Client: Which surface of the target does this antibody Fv cover?

Consultant: A mostly helical face of YcgZ, a two-component-system connector protein from Erwinia, along with an adjoining loop and the end of the chain. The structures and binding outcomes here are computed predictions, not measurements.

Client: Here is the target: MRQDNFDTQTADMSLYFGAHDAAVPSHQETLGEVVMEILKSGMTVNRQSICAKLLSRLADVSEPDLEKHHHELIAMLFGRES

And the starting design: VH: QVQLQESGPGLVKPSETLSLTCTVSGFSVSKNVWHWVRQAPGKGLEWLGVITYKGLIDYNTPFTSRLTISVDTSKNQFSLKLSSVTAADTAVYYCARASLSELAHWGQGTLVTVSS VL: EIVLTQSPDFQSVTPKEKVTITCRASQSVGTDLHWYQQKPDQSPKLLIKHASTLASGIPSRFSGSGSGTDFTLTINSLEAEDAATYYCQQTQALPYTFGQGTKLEIK

Modelled complex:
Amino acid sequence: MRQDNFDTQTADMSLYFGAHDAAVPSHQETLGEVVMEILKSGMTVNRQSICAKLLSRLADVSEPDLEKHHHELIAMLFGRES
Amino acid sequence: QVQLQESGPGLVKPSETLSLTCTVSGFSVSKNVWHWVRQAPGKGLEWLGVITYKGLIDYNTPFTSRLTISVDTSKNQFSLKLSSVTAADTAVYYCARASLSELAHWGQGTLVTVSS
Amino acid sequence: EIVLTQSPDFQSVTPKEKVTITCRASQSVGTDLHWYQQKPDQSPKLLIKHASTLASGIPSRFSGSGSGTDFTLTINSLEAEDAATYYCQQTQALPYTFGQGTKLEIK
């Protein structure tokens, strides 16, 4: 990945969720899945548990559009950049 | 095969900044998330923080004001700086890569001693 | 933050015996609990991931069980090479935390 601003270029692609079952869900769908996972584990839903789940997903994903998707969600929650 | 290697000075004076680099081979640092963990001599493991390849970070609470983790994708490296060190910061420092959430790949570790 | 308390802190064991180490979490971590082995002067090595899944290359004498707050690492027939310190780690919530460790020695 050559550019730090990859998010700008891929914003159009991350919003492309057409009539087909695409590999990239909406942010709302992923957050819903994460919250349900945390609740089913018996853990409190908070920033710390949501962030941990999103990091785990980001660590396992190899598809570029899914990497961008999960990174966008993490960016909304971390609030810090190096 | 993913390999991680820590490097940096083994001796740091009190009040100065500890600086370490993790060089990654067999995997691109521009993917996944990267961790630092330390272990004081004779003590347990302590998680320090995590960085994503785009520089989003979270630190363990005691280190929020002193710790900086950064990533350099051009060198396939990520780094740690810990400011205002004391003897309590003497430890073996490990870099690691998560598989999902578990730390599946560890560097060999590097001892940093804080001493006058 | 989630505190992990291991038991025992130390155990001296005879080869071929069964060894059980426990990890108790201060709040539920689901199955986001992992076990590591650390031999003297070595890096930690992943043994068990997600409470019960054996990591790649780990002998089948190692097993893990539990969910929620109570977890167990079992070595079914201890070998001399298993002398090490064992740590549990939770990754259900940031910050990630480790148990204090359990040191196993061979009698």

Consultant: Numbering runs sequentially along each chain, without an antibody scheme. Each mutant is built on and compared with the reference, the best design so far.

Client: Is heavy-chain N32W/S101K a downgrade from the start?

Consultant: Yes, a large predicted downgrade. Heavy-chain Asn32 rests against target Ala59, and heavy-chain Ser101 grazes target Ser56. The mutant has no reliable modelled pose, so its contacts are unknown. Either larger side chain might crowd the helix.

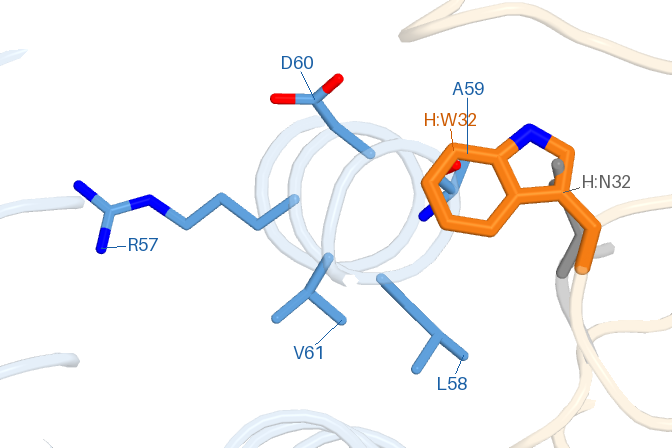
Heavy-chain N32W is overlaid on the earlier pose near target Leu58, Ala59 and Asp60, with the old side chain gray, the new one orange and target residues blue. These views use one predicted model apiece and draw its polar contacts as dashes; the description keeps to bonds found in a majority of the models.

Client: Should I expect heavy-chain S30T/L100G to leave binding intact, or alter it?

Consultant: Predicted binding alters greatly for the better, making this the reference. Neither serine nor threonine at heavy-chain 30 keeps a steady target contact. Heavy-chain Leu100 lies against target Asp60, whereas the glycine hydrogen-bonds to it through its backbone, plausibly a better match for a carboxylate. Light-chain Leu94 loses contact with target Phe78.

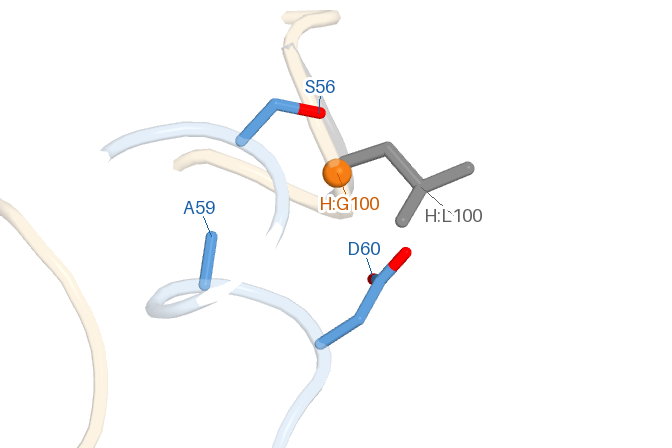
Heavy-chain L100G is shown with target Ser56, Ala59 and Asp60.

Client: Briefly: heavy-chain T30S and binding?

Consultant: Essentially no predicted effect, so Thr30 stays. Neither residue engages the target steadily. Heavy-chain Val33 and light-chain Leu94 gain contacts, while heavy-chain Lys31 loses its salt bridge to target Glu67. Since this mutant differs from the start only by heavy-chain L100G, the glycine accounts for the earlier gain.

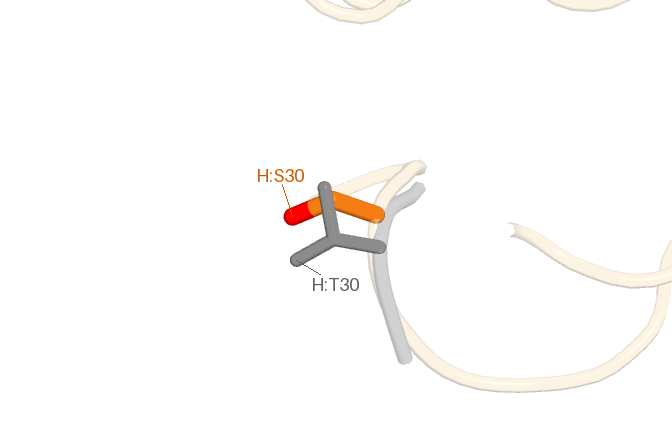
Heavy-chain T30S is shown with no target residue near enough to draw.

Client: Should I expect heavy-chain L56N/I57A to boost binding?

Consultant: No, expect about the same, and the reference stands. Heavy-chain Asn56 keeps leucine's contacts with target Ile74, Ala75 and Phe78 and hydrogen-bonds to His71, so a similarly sized polar residue seems acceptable. Heavy-chain 57 leaves target Ser82 and only brushes Phe78.

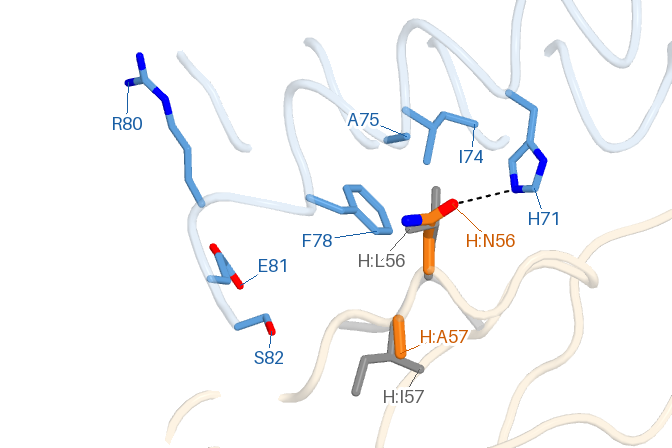
Heavy-chain L56N/I57A is shown with target His71, Ile74, Ala75, Phe78 and Ser82.

Client: Would heavy-chain I57K/G100E count as a downgrade?

Consultant: No, a lateral move in the predictions, and it is not kept. Heavy-chain Lys57 gives up target Ser82 and skims Phe78 and Glu81. Heavy-chain Glu100 loses the backbone hydrogen bond and sits against target Asp60, negative charge beside negative charge. The contacts don't explain why that is tolerated, but glycine is apparently not the only option.

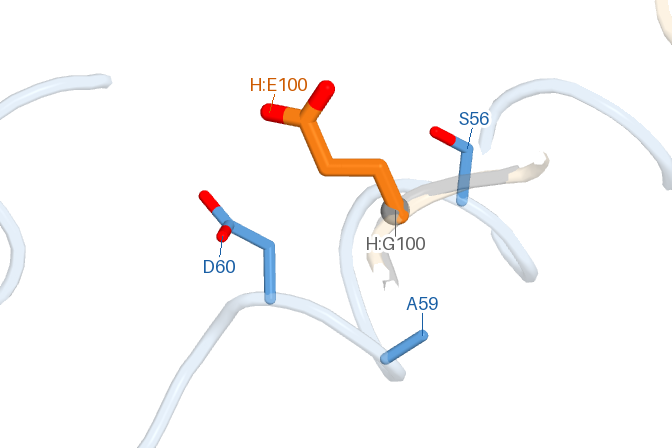
Heavy-chain G100E appears beside target Ser56, Ala59 and Asp60.

Client: Does heavy-chain K54N with light-chain A93W leave binding intact?

Consultant: No, predicted binding is far worse. Heavy-chain 54 touches target His71 either way. Light-chain Ala93 fits against target Gln48 and Ser49, while the tryptophan loses Gln48 and spreads onto Met43, Thr44 and Asn46. Light-chain Ser28 also loses its hydrogen bond to the backbone of target Ser41. The bulky ring may unsettle this edge, though neither change is isolated.

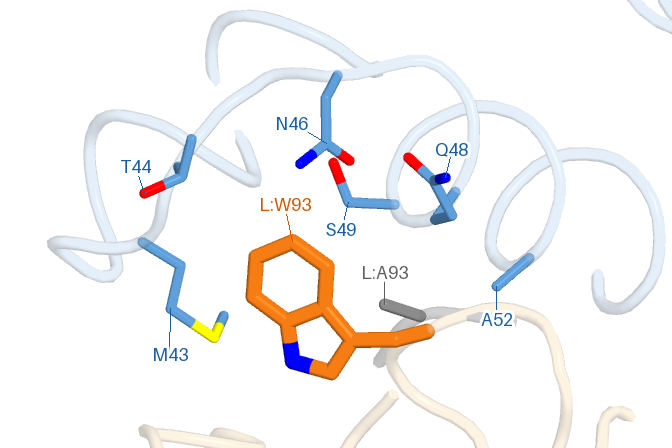
Light-chain A93W is shown with target Met43, Thr44, Asn46, Gln48 and Ser49.

Client: In short: heavy-chain Y59K with light-chain D32L?

Consultant: No real effect on computed binding, so the reference holds. Heavy-chain 59 loses contact with target Arg80, and light-chain 32 trades its salt bridge with target Lys53 for a glancing touch. Neither interaction appears essential.

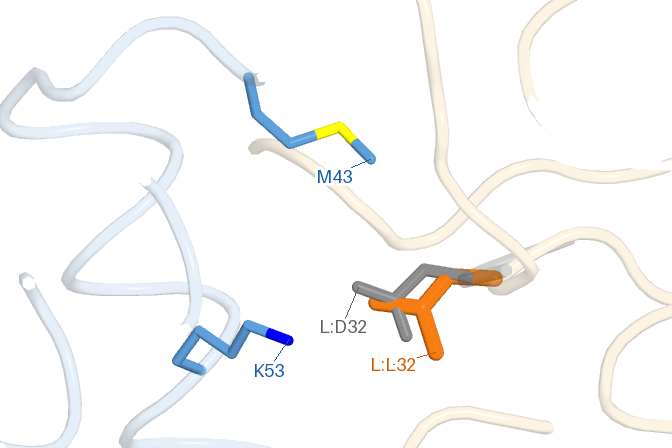
Light-chain D32L appears with target Met43 and Lys53.

Client: Is heavy-chain N32G/I57A likely to boost binding?

Consultant: Yes, a boost is predicted, and this becomes the reference. Heavy-chain Gly32 gives up asparagine's packing and hydrogen bond to target Ala59, which heavy-chain Val33 now meets. Heavy-chain Ala57 leaves target Ser82 and grazes Phe78 and Arg80, and the salt bridge to target Glu67 disappears. Glycine may let its loop settle against the helix, but the credit belongs to the pair.

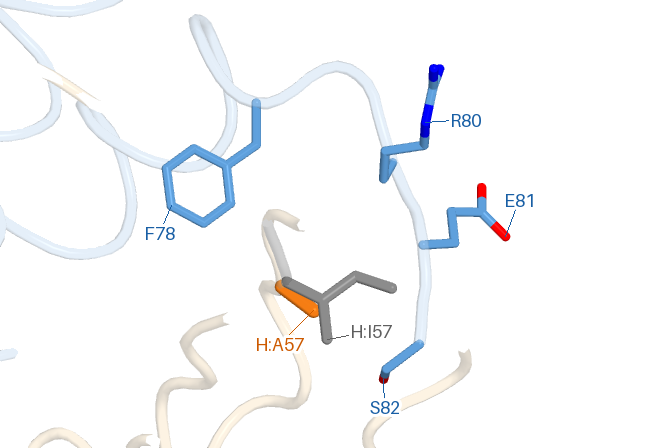
Heavy-chain I57A is shown with target Phe78, Arg80, Glu81 and Ser82.

Client: Should heavy-chain D58I be considered a downgrade?

Consultant: No, it is modelled as a sideways step and is not adopted. Both side chains lean on target Phe78, so a more hydrophobic partner brings no evident advantage. Heavy-chain Lys31 regains its salt bridge, while heavy-chain Tyr53 and Leu56 lose target His71 and Phe78, respectively.

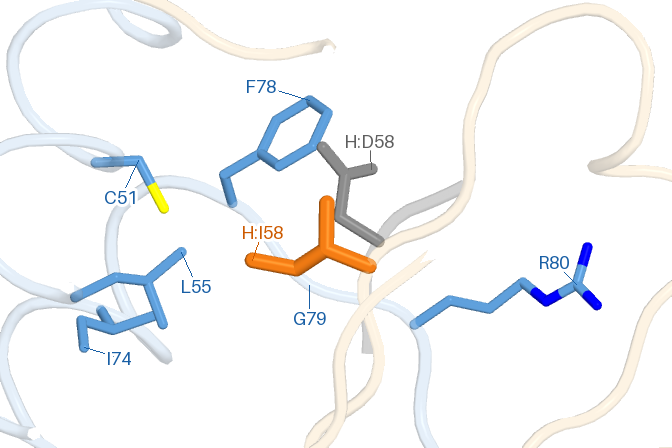
Heavy-chain D58I appears with target Leu55, Ile74 and Phe78.

Client: Will heavy-chain T30S/K54R preserve binding or shift it?

Consultant: It is expected to preserve it, and the reference stays. Heavy-chain 30 only skims target Glu67 in either form. Heavy-chain Arg54 lies against target His71 as lysine does, one long, positive side chain standing in for another.

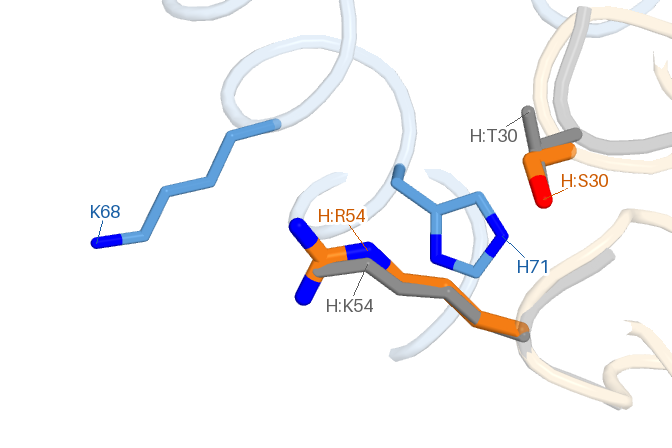
Heavy-chain T30S/K54R is shown with target Lys68 and His71.

Client: Briefly: heavy-chain G100L with light-chain A93R?

Consultant: It impairs predicted binding. Heavy-chain Leu100 replaces the hydrogen bond to target Asp60 with simple packing, undoing the earlier favorable change. Light-chain Arg93 keeps alanine's contacts with target Gln48 and Ser49, though light-chain Leu94 loses target Ala52. The arginine's own contribution is unclear.

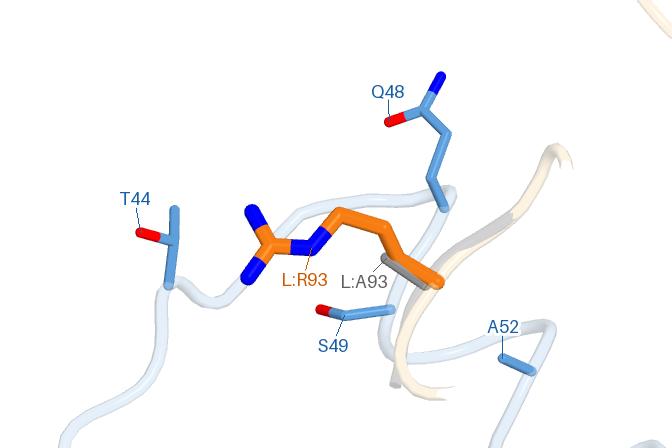
Light-chain A93R appears with target Thr44, Gln48, Ser49 and Ala52.

Client: Should I expect a boost from heavy-chain V33Y?

Consultant: No, expect a decline. Valine nestles against target Leu58 and Ala59, whereas tyrosine moves to target Leu55 and hydrogen-bonds to its backbone. Contacts form around target Phe78, but heavy-chain Thr52 loses target Leu58, and heavy-chain Gly100 loses its bond to target Asp60. The ring seems too large for this hydrophobic spot.

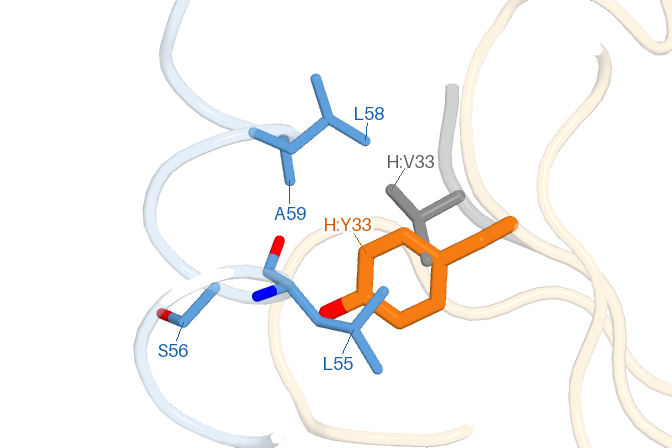
Heavy-chain V33Y is shown with target Leu55, Ser56, Leu58 and Ala59.

Client: Is heavy-chain Y53G a downgrade from the reference?

Consultant: No, a predicted upgrade, and it becomes the reference. Tyrosine lies against target Glu67 and His71, while glycine hardly reaches His71. Heavy-chain Lys31 recovers its salt bridge with target Glu67, although light-chain Leu94 loses target Cys51. Removing the ring may give the loops room to settle. The bridge alone is a doubtful explanation, since it comes and goes in neutral mutants.

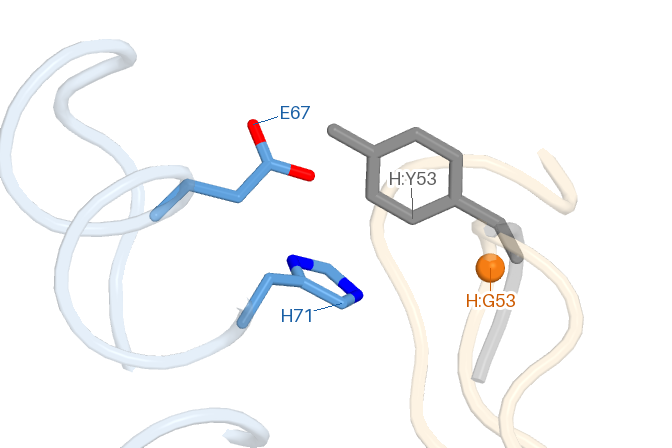
Heavy-chain Y53G appears beside target Glu67 and His71.

Client: Would heavy-chain G100L/S101I leave binding intact, or alter it?

Consultant: Modelled binding becomes far worse. The backbones of heavy-chain Gly100 and Ser101 hydrogen-bond to target Asp60 and Ser56, respectively. Leucine and isoleucine touch the same partners without those bonds, which suggests that greasy side chains suit this polar patch poorly.

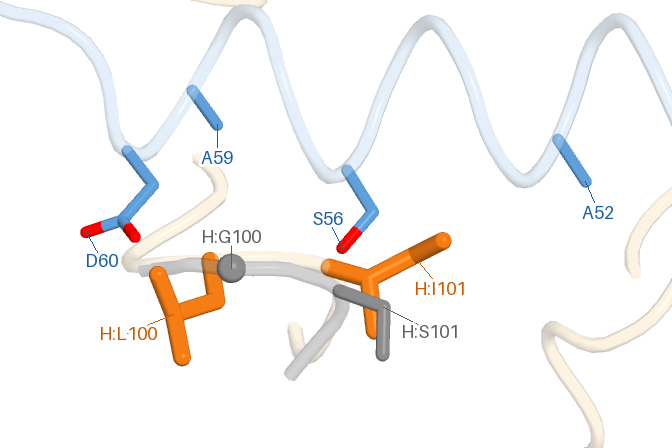
Heavy-chain G100L/S101I is shown with target Ala52, Ser56, Ala59 and Asp60.

Client: In brief: heavy-chain S101T with light-chain G30A?

Consultant: It weakens predicted binding. Heavy-chain Thr101 touches target Ser56 but lacks serine's backbone hydrogen bond. Light-chain 30 goes from grazing target Ser41 to resting on Met43. The lost bond is a plausible cause, but either change could be responsible.

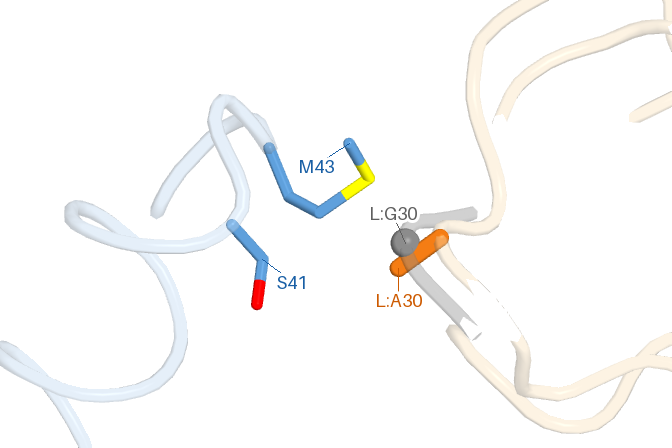
Light-chain G30A appears with target Ser41 and Met43.

Client: Which design comes out best overall?

Consultant: The one carrying heavy-chain S30T/N32G/Y53G/I57A/L100G, with the light chain unchanged. It is predicted to bind far better than the start, with a confidently modelled interface.

Its sequence is: VH: QVQLQESGPGLVKPSETLSLTCTVSGFSVTKGVWHWVRQAPGKGLEWLGVITGKGLADYNTPFTSRLTISVDTSKNQFSLKLSSVTAADTAVYYCARASGSELAHWGQGTLVTVSS VL: EIVLTQSPDFQSVTPKEKVTITCRASQSVGTDLHWYQQKPDQSPKLLIKHASTLASGIPSRFSGSGSGTDFTLTINSLEAEDAATYYCQQTQALPYTFGQGTKLEIK

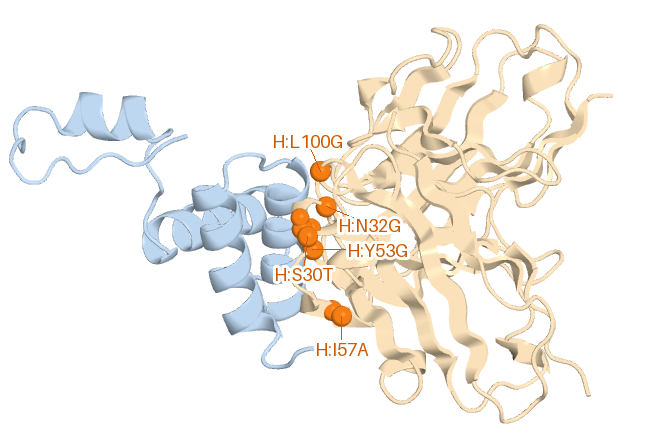
The whole final complex shows the target in pale blue, the binder in pale orange and side chains differing from the start as orange spheres.

Client: So what does this target want from a binder?

Consultant: The predictions favor glycine at heavy-chain 100 and serine at 101, offering backbone hydrogen bonds to target Asp60 and Ser56. They also favor a compact valine at heavy-chain 33 against target Leu58 and Ala59, glycine at heavy-chain 53, and heavy-chain Gly32 and Ala57 as a pair.

Around target His71 and Phe78, heavy-chain Thr52 supplies a hydrogen bond, 54 accepts lysine or arginine, 56 leucine or asparagine, and 58 aspartate or isoleucine. Light-chain Ala93 and Leu94 hold the region around target Gln48, while the salt bridges look dispensable.

The predictions argue against leucine at heavy-chain 100 and tyrosine at heavy-chain 33 or 53. Less certainly, because those changes come paired with others, they disfavor bulk at heavy-chain 32 and light-chain 93, and larger or branched replacements for heavy-chain Ser101.